Biochemist: How does a small helical binder grip a surface where greasy side chains lie among arginines and polar groups? It has to cover the former without leaving the latter buried and unpaired. Our target is a DUF4177 domain-containing protein from Brevibacillus, and the binder has 72 residues in three helices.

Target sequence: MEKAIVFYKTRGKDQDEINQRQQTINEFISKKGWQLSKVVHDLEEFNGELLSGDYQYSVLYNTTDIRDFMERTHVYIINIRQGMKIYSAFLNMDITPAHLRKKFGVKLSTNNEDQRKN

Starting binder: QEVEEFFFFIFPNFEDVLKYFIEDLEEEIEIVEKKIRNSKDSDDIEELIEQLNYLYEWKADAKEELKKREKR

Predicted starting complex, target first:
């Protein structure tokens, strides 16, 4: 079962808004048949999880959860370099940045995955 | 060789990152605009309009940053 990591911000949101976002994400992941492995609400923690290589998918509630454009660029580049895809549960679609992926993406090869870090 | 995953993402080729980020923002704008036109749910439209406003702000910020770097 393919694993998803989830990020959305809770700061400044009441509990009803948080519950609605989590429900939207749960429904999205359920329809995909993925494992919801972890939900994080802190961007530094999210970036750390992305670097672990344990997940195939990132799921945001929506792209506006990362309000700073530099932080958003950074998250996208990490996902691309890890060979992951990015989804918006609200938009119900793959939002992986195709142009960034074409330029900065890592060639996906089973024989080169973890041993190329030297 | 240093491990520079964050340095590589932030420092080298950032001008190119901005160029491709702008192209991807333009694609997302088109998608969101289409969803606004096709949606009949007023709450979804409100969220989509908010997203669209941020996308235009990000595109403008990225273009401004790109111009600063090209002048140097």
């Amino acid at each position: 079962m393919e694993k998803a990591i989830v990020f959305y911000k809770t700061r400044g949101k009441d509990q009803d808004e948080i519950n609605q976002r989590q429900q939207t994400i749960n429904e999205f992941i359920s329809k995909k048949g993925w494992q919801l492995s972890k939900v994080v609400h802190d961007l530094e923690e999210f970036n750390g999880e992305l670097l672990s290589g344990d997940y195939q998918y990132s799921v945001l509630y929506n792209t506006t959860d990362i309000r700073d454009f530099m932080e958003r660029t950074h998250v996208y580049i990490i996902n691309i370099r890890q060979g992951m895809k990015i989804y918006s549960a609200f938009l119900n679609m793959d939002i992986t940045p195709a142009h960034l992926r074409k330029k900065f993406g890592v060639k996906l090869s089973t024989n080169n995955e973890d041993q190329r870090k030297n | 060789q240093e491990v520079e995953e964050f340095f590589f993402f932030i420092f080298p080729n950032f001008e190119d990152v901005l160029k491709y980020f702008i192209e991807d923002l333009e694609e997302e704008i088109e998608i969101v605009e289409k969803k606004i036109r096709n949606s009949k749910d007023s709450d979804d439209i409100e969220e989509l309009i908010e997203q669209l406003n941020y996308l235009y702000e990000w595109k403008a910020d990225a273009k401004e940053e790109l111009k600063k770097r090209e002048k140097r």

Structural biologist: All the structures and binding outcomes here are computational estimates, and none has been measured. Each variant is built on the best design so far, the incumbent, and compared with it.

Biochemist: Take L18F+K35F, in the binder's second helix. L18 rests against target F69, and K35 against target L91. Does binding get worse or better?

Structural biologist: Most likely neither, by the prediction. The phenylalanines keep those partners and reach target M70 and M93 respectively, but binder F14 loses M70. Extra hydrophobic bulk seems to buy little, and the starting design stays.

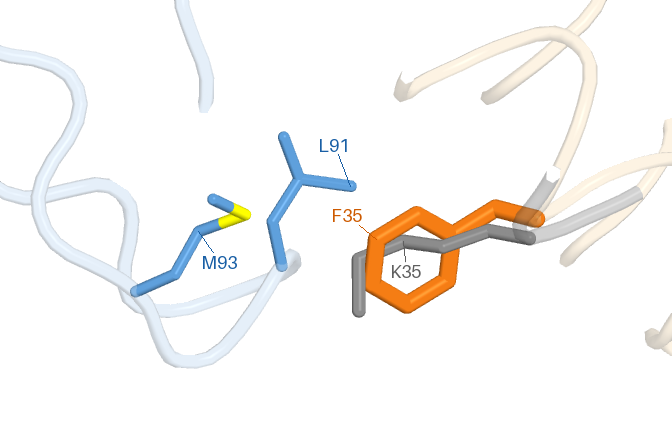
K35F beside target L91 and M93, with the old side chain gray, the new one orange and target residues blue. Dashes in these pictures mark polar contacts in a single prediction; a bond that most other predictions lack is treated as absent in the text.

Biochemist: In D24I+E28H+Y54S+A62M, binder D24 hydrogen-bonds to the target backbone at A98, H99 and L100, and E28 pairs with target R72 and T63. Y54 touches target T64 and R67, and A62 touches F69. Is this a better binder?

Structural biologist: No, it is predicted to be far poorer, with no reliable placement on the target. Losing both carboxylates could remove important polar anchors, but the four replacements cannot be separated.

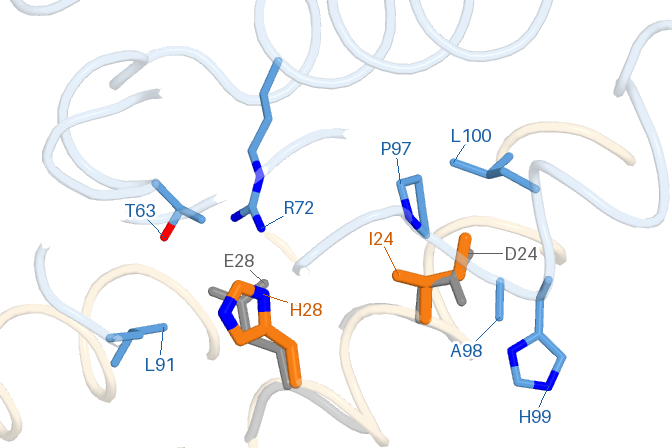
D24I and E28H, laid onto the earlier pose, near target T63, R72 and P97 to L100.

Biochemist: Binder F21 sits among target F69, Y76 and L100, while E47, in the third helix, forms a salt bridge with target R21. What happens with F21Y+E47D?

Structural biologist: Predicted binding goes down. The tyrosine keeps its neighbours and adds a hydrogen bond to target R72, but the shorter aspartate loses R21. Either that loss or a hydroxyl in greasy surroundings could be responsible.

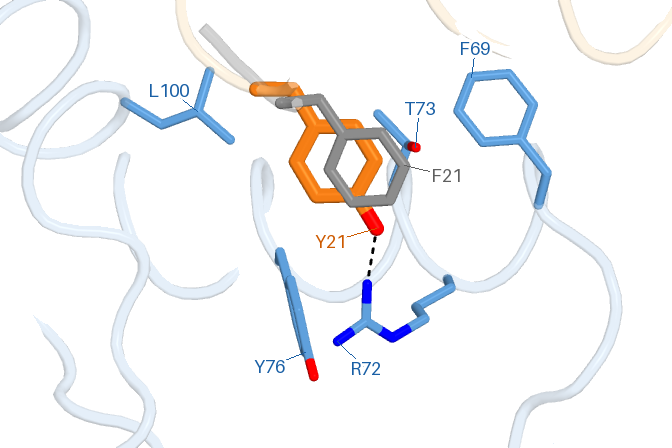
F21Y among target F69, R72, Y76 and L100.

Biochemist: Judge D16E+L25R+K35H+E47R. D16 and L25 only graze target F104 and R72, K35 lies on target L91, and E47 has that salt bridge. Does binding drop?

Structural biologist: Yes, steeply in the prediction, and no convincing complex forms. Both new arginines replace residues facing target arginines, so charge repulsion is a plausible cause.

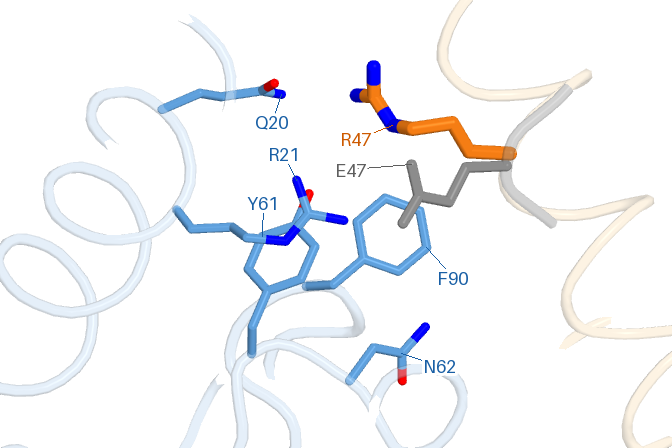
E47R near target R21, Y61 and F90.

Biochemist: F9M+D24L changes a first-helix residue that brushes target R81, and the aspartate bonded to the target's backbone. Worse or better?

Structural biologist: Neither, as modelled, so the incumbent stays. The binder shifts: L24 lies against target Y76 and P97, M9 reaches target K107, and binder F6, I10 and F11 find new hydrophobic partners. These may offset the lost hydrogen bonds.

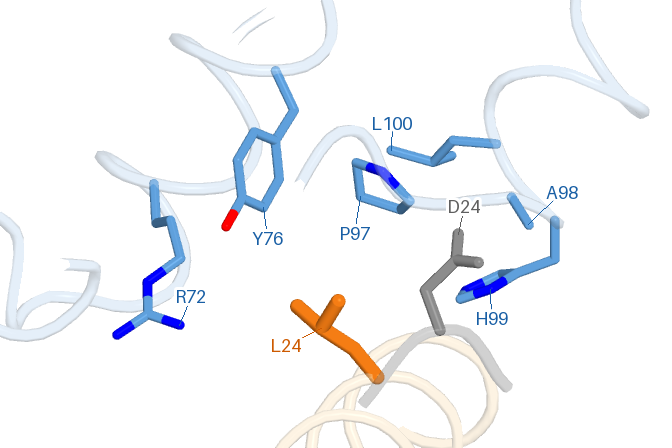
D24L near target Y76 and P97 to L100.

Biochemist: Is E5S+F9Y a better binder? E5 has no lasting partner, and F9 has only its slight touch on target R81.

Structural biologist: No, the two are computed to be on par. Neither new residue holds on to the target, which may explain the indifference.

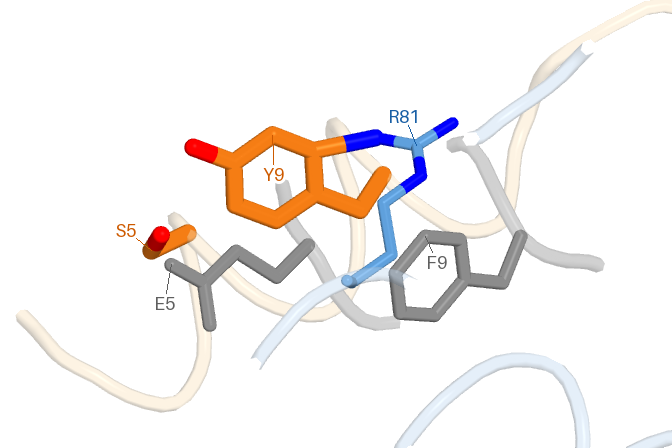
F9Y and E5S with target R81, the old binder laid onto the new pose.

Biochemist: What happens with E4R+Q51T? E4 makes no regular contact, while Q51, in the third helix, hydrogen-bonds to target N62 and T63 and touches T64.

Structural biologist: Predicted binding goes up, making this the incumbent. T51 keeps only the N62 bond, and R4 finds no partner. Some neighbouring contacts fade, but binder E47 gains a hydrogen bond to target Y61, and F21 and D24 reach target P97 and A98. The compact threonine may let the helices settle better, though R4 could contribute indirectly.

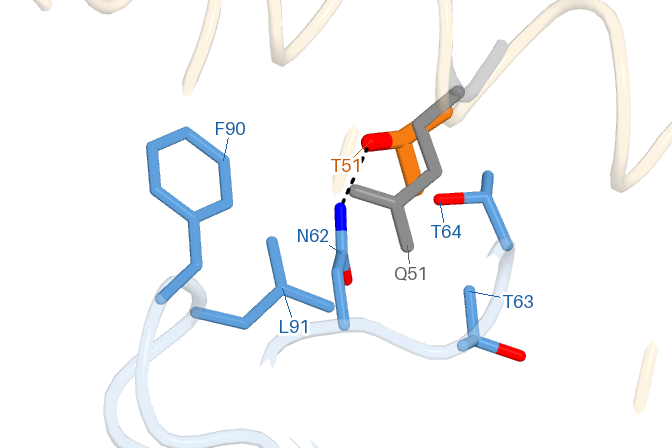
Q51T beside target N62, T63 and T64.

Biochemist: Judge R4K+E27F, where R4 has no partner and E27 hydrogen-bonds to target H99. Does binding drop?

Structural biologist: Yes, it is expected to drop. Neither new side chain engages the target, and binder F11 loses target R81. Trading a polar contact for an unused aromatic ring may be the cost.

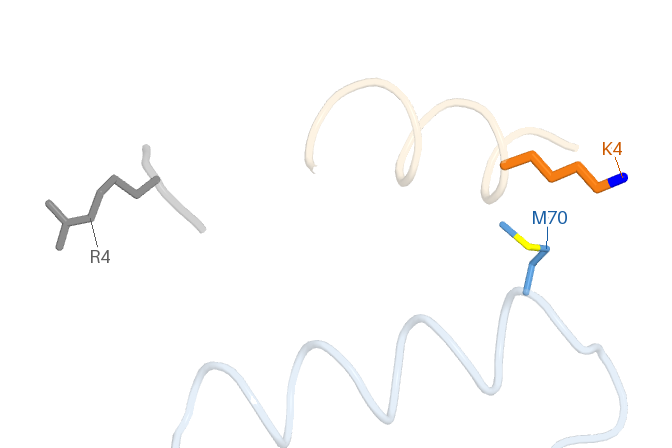
R4K with target M70, the old binder laid onto the new pose.

Biochemist: In E5Q+L18F+E47L+L48Y, E5 is free, L18 meets target F69, E47 bonds to target Y61, and both E47 and L48 lie on target F90. Worse or better?

Structural biologist: Worse, the prediction says. Y48 adds target L91, but L47 keeps only F90 and cannot hydrogen-bond to Y61. Like the earlier replacements of E47, this suggests that glutamate's reach and polarity both matter, though it never changes alone.

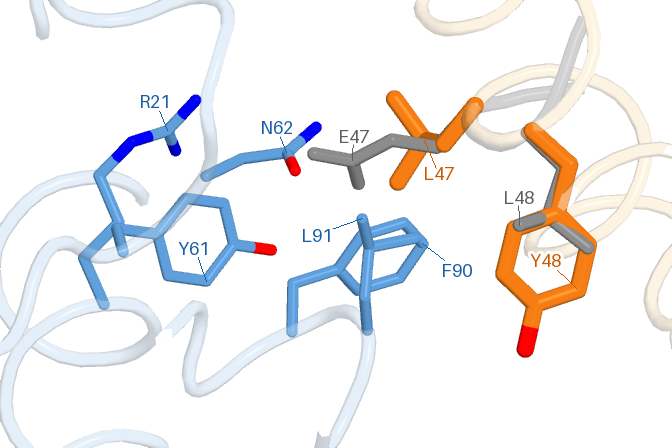
E47L and L48Y near target Y61, F90 and L91.

Biochemist: Is F21V+W58F a better binder? F21 currently touches target F69, Y76 and P97, and W58 touches target T63 and R72.

Structural biologist: Yes, it is predicted to be, and it becomes the incumbent. V21 meets target T73 and L100, while F58 spreads over T64, R67, F69 and R72. Binder E28 also recovers its hydrogen bond to target T63. Smaller hydrophobic side chains may let the two helices fit more comfortably, and the credit belongs to the pair.

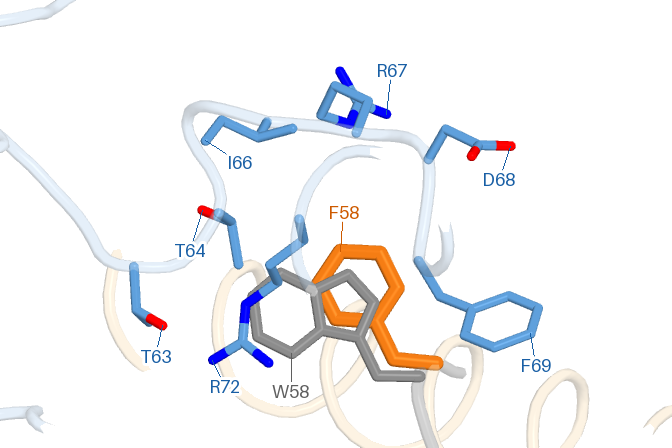
W58F among target T63, T64, R67, F69 and R72.

Biochemist: What happens with D16S+Y20A+E23K+K35V? D16 is free, Y20 covers target H99, L100, K103 and F104, E23 bonds to H99, and K35 bonds to the backbone of target L91.

Structural biologist: Modelled binding stays put, and so does the incumbent. A20 and K23 merely touch H99, V35 loses contact, and S16 gains a hydrogen bond to target K103. The contacts don't explain why so much loss is tolerated.

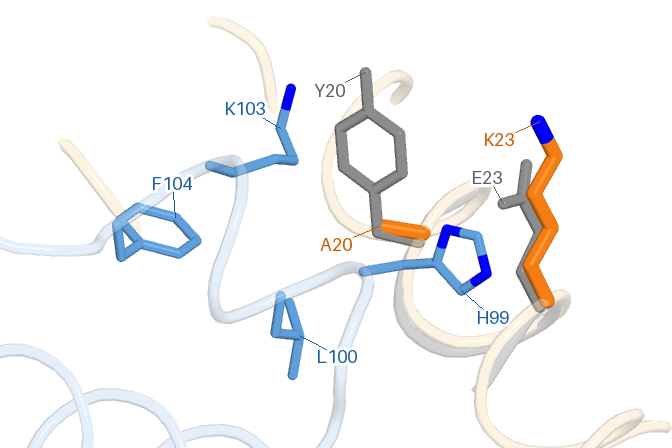
Y20A and E23K beside target H99, L100, K103 and F104.

Biochemist: Judge F11K+E28A. F11, in a binder loop, rests on target I77, R81 and F104, and E28 engages target T63 and R72. Does binding drop?

Structural biologist: Yes, in the model it drops. Both positions lose their hold, and binder V21 leaves target T73. A hydrophobic contact and a salt bridge vanish together, so either might account for it.

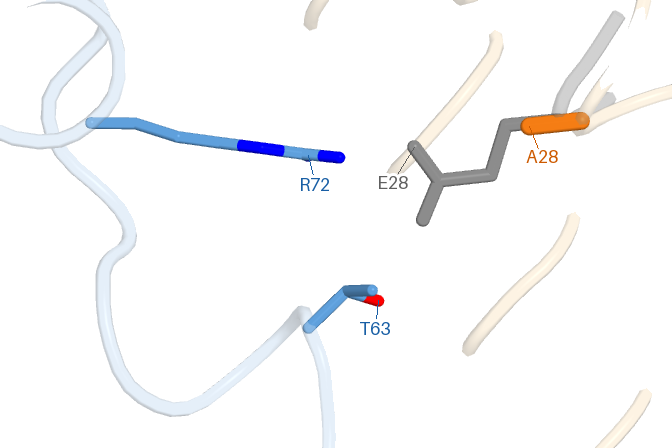
E28A near target T63 and R72.

Biochemist: Consider F7H+D24I+E28R+E65Q. F7 has no steady partner, D24 binds the target backbone, E28 pairs with target R72, and E65 lies against target F69. Worse or better?

Structural biologist: Much worse by prediction, with no dependable binding arrangement. An arginine at 28 could repel target R72. D24I may add to the damage, but the tolerated D24L variant warns against blaming the aspartate's loss alone.

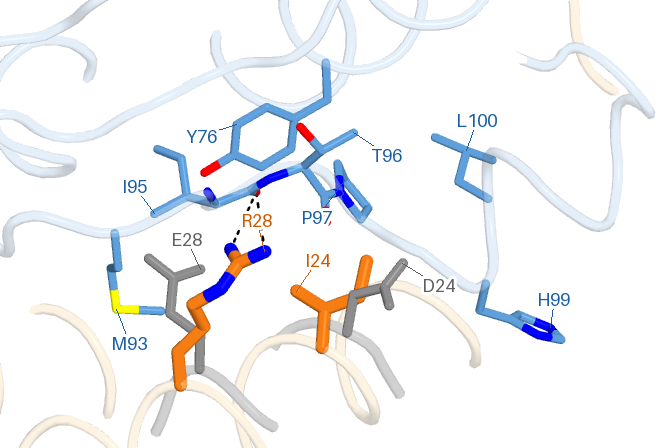
E28R and D24I near target M93, P97, H99 and L100.

Biochemist: Is E28D+L48F+L55R+A62K a better binder? E28 and, faintly, L55 touch target T63 and R72, while L48 meets target F90 and A62 meets F69.

Structural biologist: No, it is expected to be far poorer, and its position on the target is unresolved. Shortening the acid while adding positive charge near target R72 looks unfavourable, though crowding at 48 or 62 is also possible.

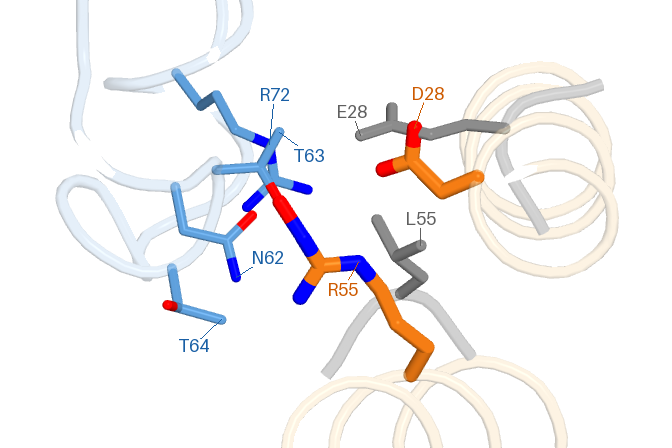
L55R and E28D near target T63 and R72.

Biochemist: What happens with E5V+N13A+Y54D+L55D? E5 and N13 have no partners, Y54 lies on target T64 and hydrogen-bonds to R67, and L55 skims target T63 and R72.

Structural biologist: Computed binding goes up, giving a new incumbent. D54 forms salt bridges with target R67 and R72, and D55 with R72. The binder shifts, bringing its E50 to R67 too, while V21 loses its contacts and E27 its bond to target H99. An acidic patch facing the arginines is the likeliest reason, although V5 and A13, still out of contact, come along with it.

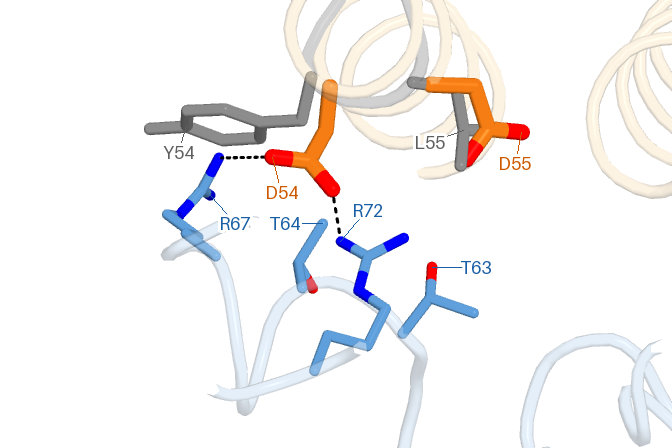
Y54D and L55D facing target R67 and R72.

Biochemist: Judge T51L+D54T. T51 bonds to target N62 and touches L91, and D54 pairs with both those arginines. Does binding drop?

Structural biologist: Yes, a drop is predicted. L51 touches target T64 and L91 but cannot bond to N62, and neutral T54 hardly reaches the arginines. Binder F58 gains contacts, yet these apparently fail to replace the polar ones.

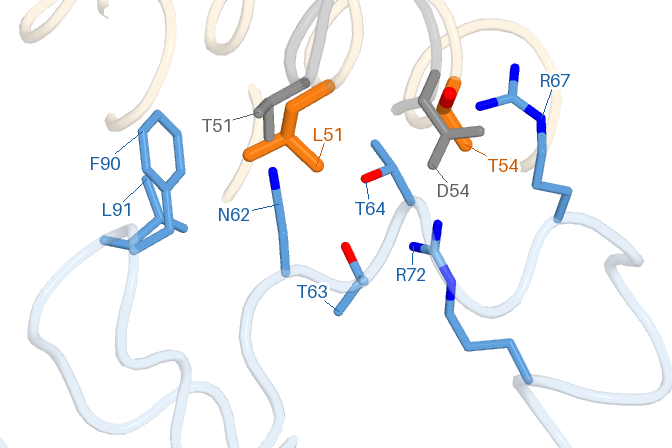
T51L and D54T near target N62, T64, R67, R72 and L91.

Biochemist: F14H+E23P+D24E+I31L falls within the second helix. F14 touches target M70, E23 touches H99, D24 binds the backbone from A98 to L100, and I31 touches M93. Worse or better?

Structural biologist: Far worse, as computed. H14 adds target F69 and T73, and L31 keeps M93, but P23 loses contact and E24 misses the bond to L100. Proline lacks the amide hydrogen that a helix needs, so it may distort this stretch, and the longer acid may fit less well.

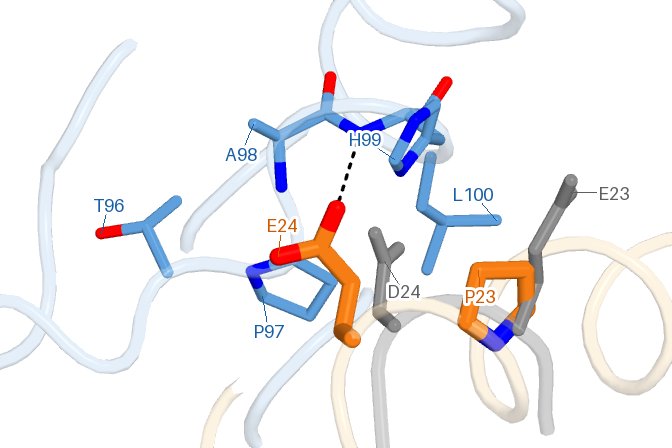
D24E and E23P beside target P97 to L100.

Biochemist: Is F6L+A62F a better binder? F6 just brushes target R81, and A62 sits against target F69.

Structural biologist: No, the prediction makes it far poorer. L6 has no partner and F62 still touches F69, so the contacts alone don't explain the fall. Crowding is plausible, since the variants with methionine or lysine at 62 also fare very badly, always alongside other replacements.

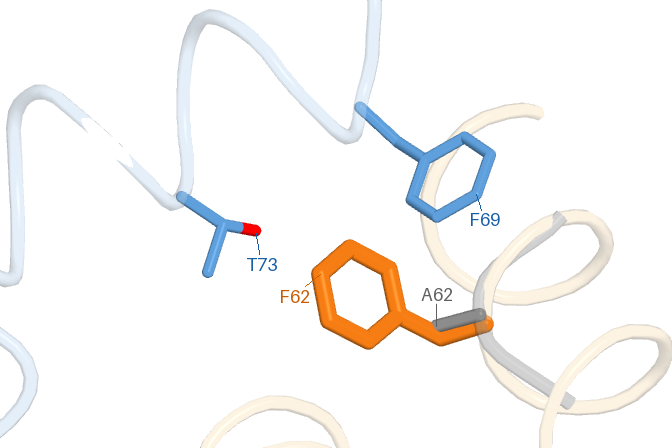
A62F beside target F69 and T73.

Biochemist: What happens with E23L+R72S? E23 rests on target H99, and the binder's own R72, at its chain end, contacts nothing regularly.

Structural biologist: Predicted binding stays put, so the incumbent stands. L23 still touches H99 and S72 remains free, suggesting that position 23 needs no charge.

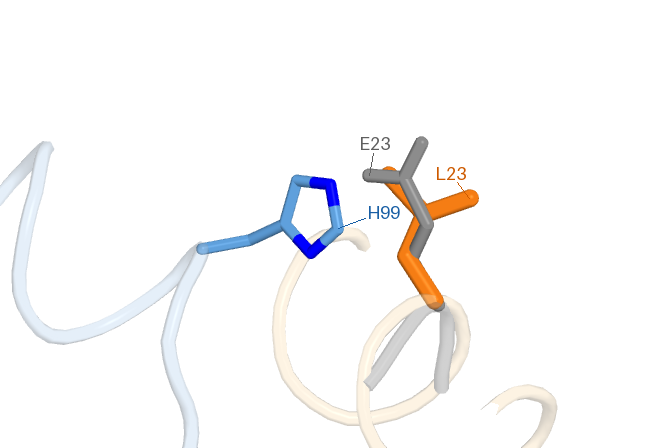
E23L beside target H99.

Biochemist: Which design comes out best overall?

Structural biologist: The one carrying E4R+E5V+N13A+F21V+Q51T+Y54D+L55D+W58F. Its modelled interface is confident, and it is predicted to bind far better than the starting design.

Final binder: QEVRVFFFFIFPAFEDVLKYVIEDLEEEIEIVEKKIRNSKDSDDIEELIETLNDDYEFKADAKEELKKREKR

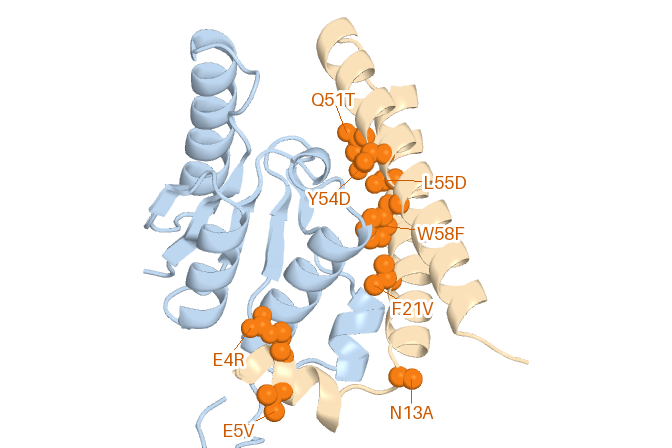
The final complex, with the target pale blue, the binder pale orange and side chains that differ from the start as orange spheres.

Biochemist: So what does this target want from a binder?

Structural biologist: The predictions favour an acidic third helix, with E50, D54 and D55 facing target R67 and R72, and E47 and T51 hydrogen-bonding to target Y61 and N62. In the second helix, D24 has the right length for the target backbone at A98 to L100, though a leucine variant manages in a shifted pose. Keeping E28 also looks prudent: every variant replacing it falls, although it is not among the final design's main contacts.

Around these, the predictions favour modest hydrophobic side chains: valine at 21, with L18, F58 and a small A62 around target F69, L48 on target F90, and I31 on target M93. Binder positions 20, 23 and 35 appear fairly tolerant. Since replacements always come in groups, these preferences are inferences. The models argue against positive charge facing the target's arginines, bulk at 62, proline within the second helix, and trading well-placed polar partners for extra grease.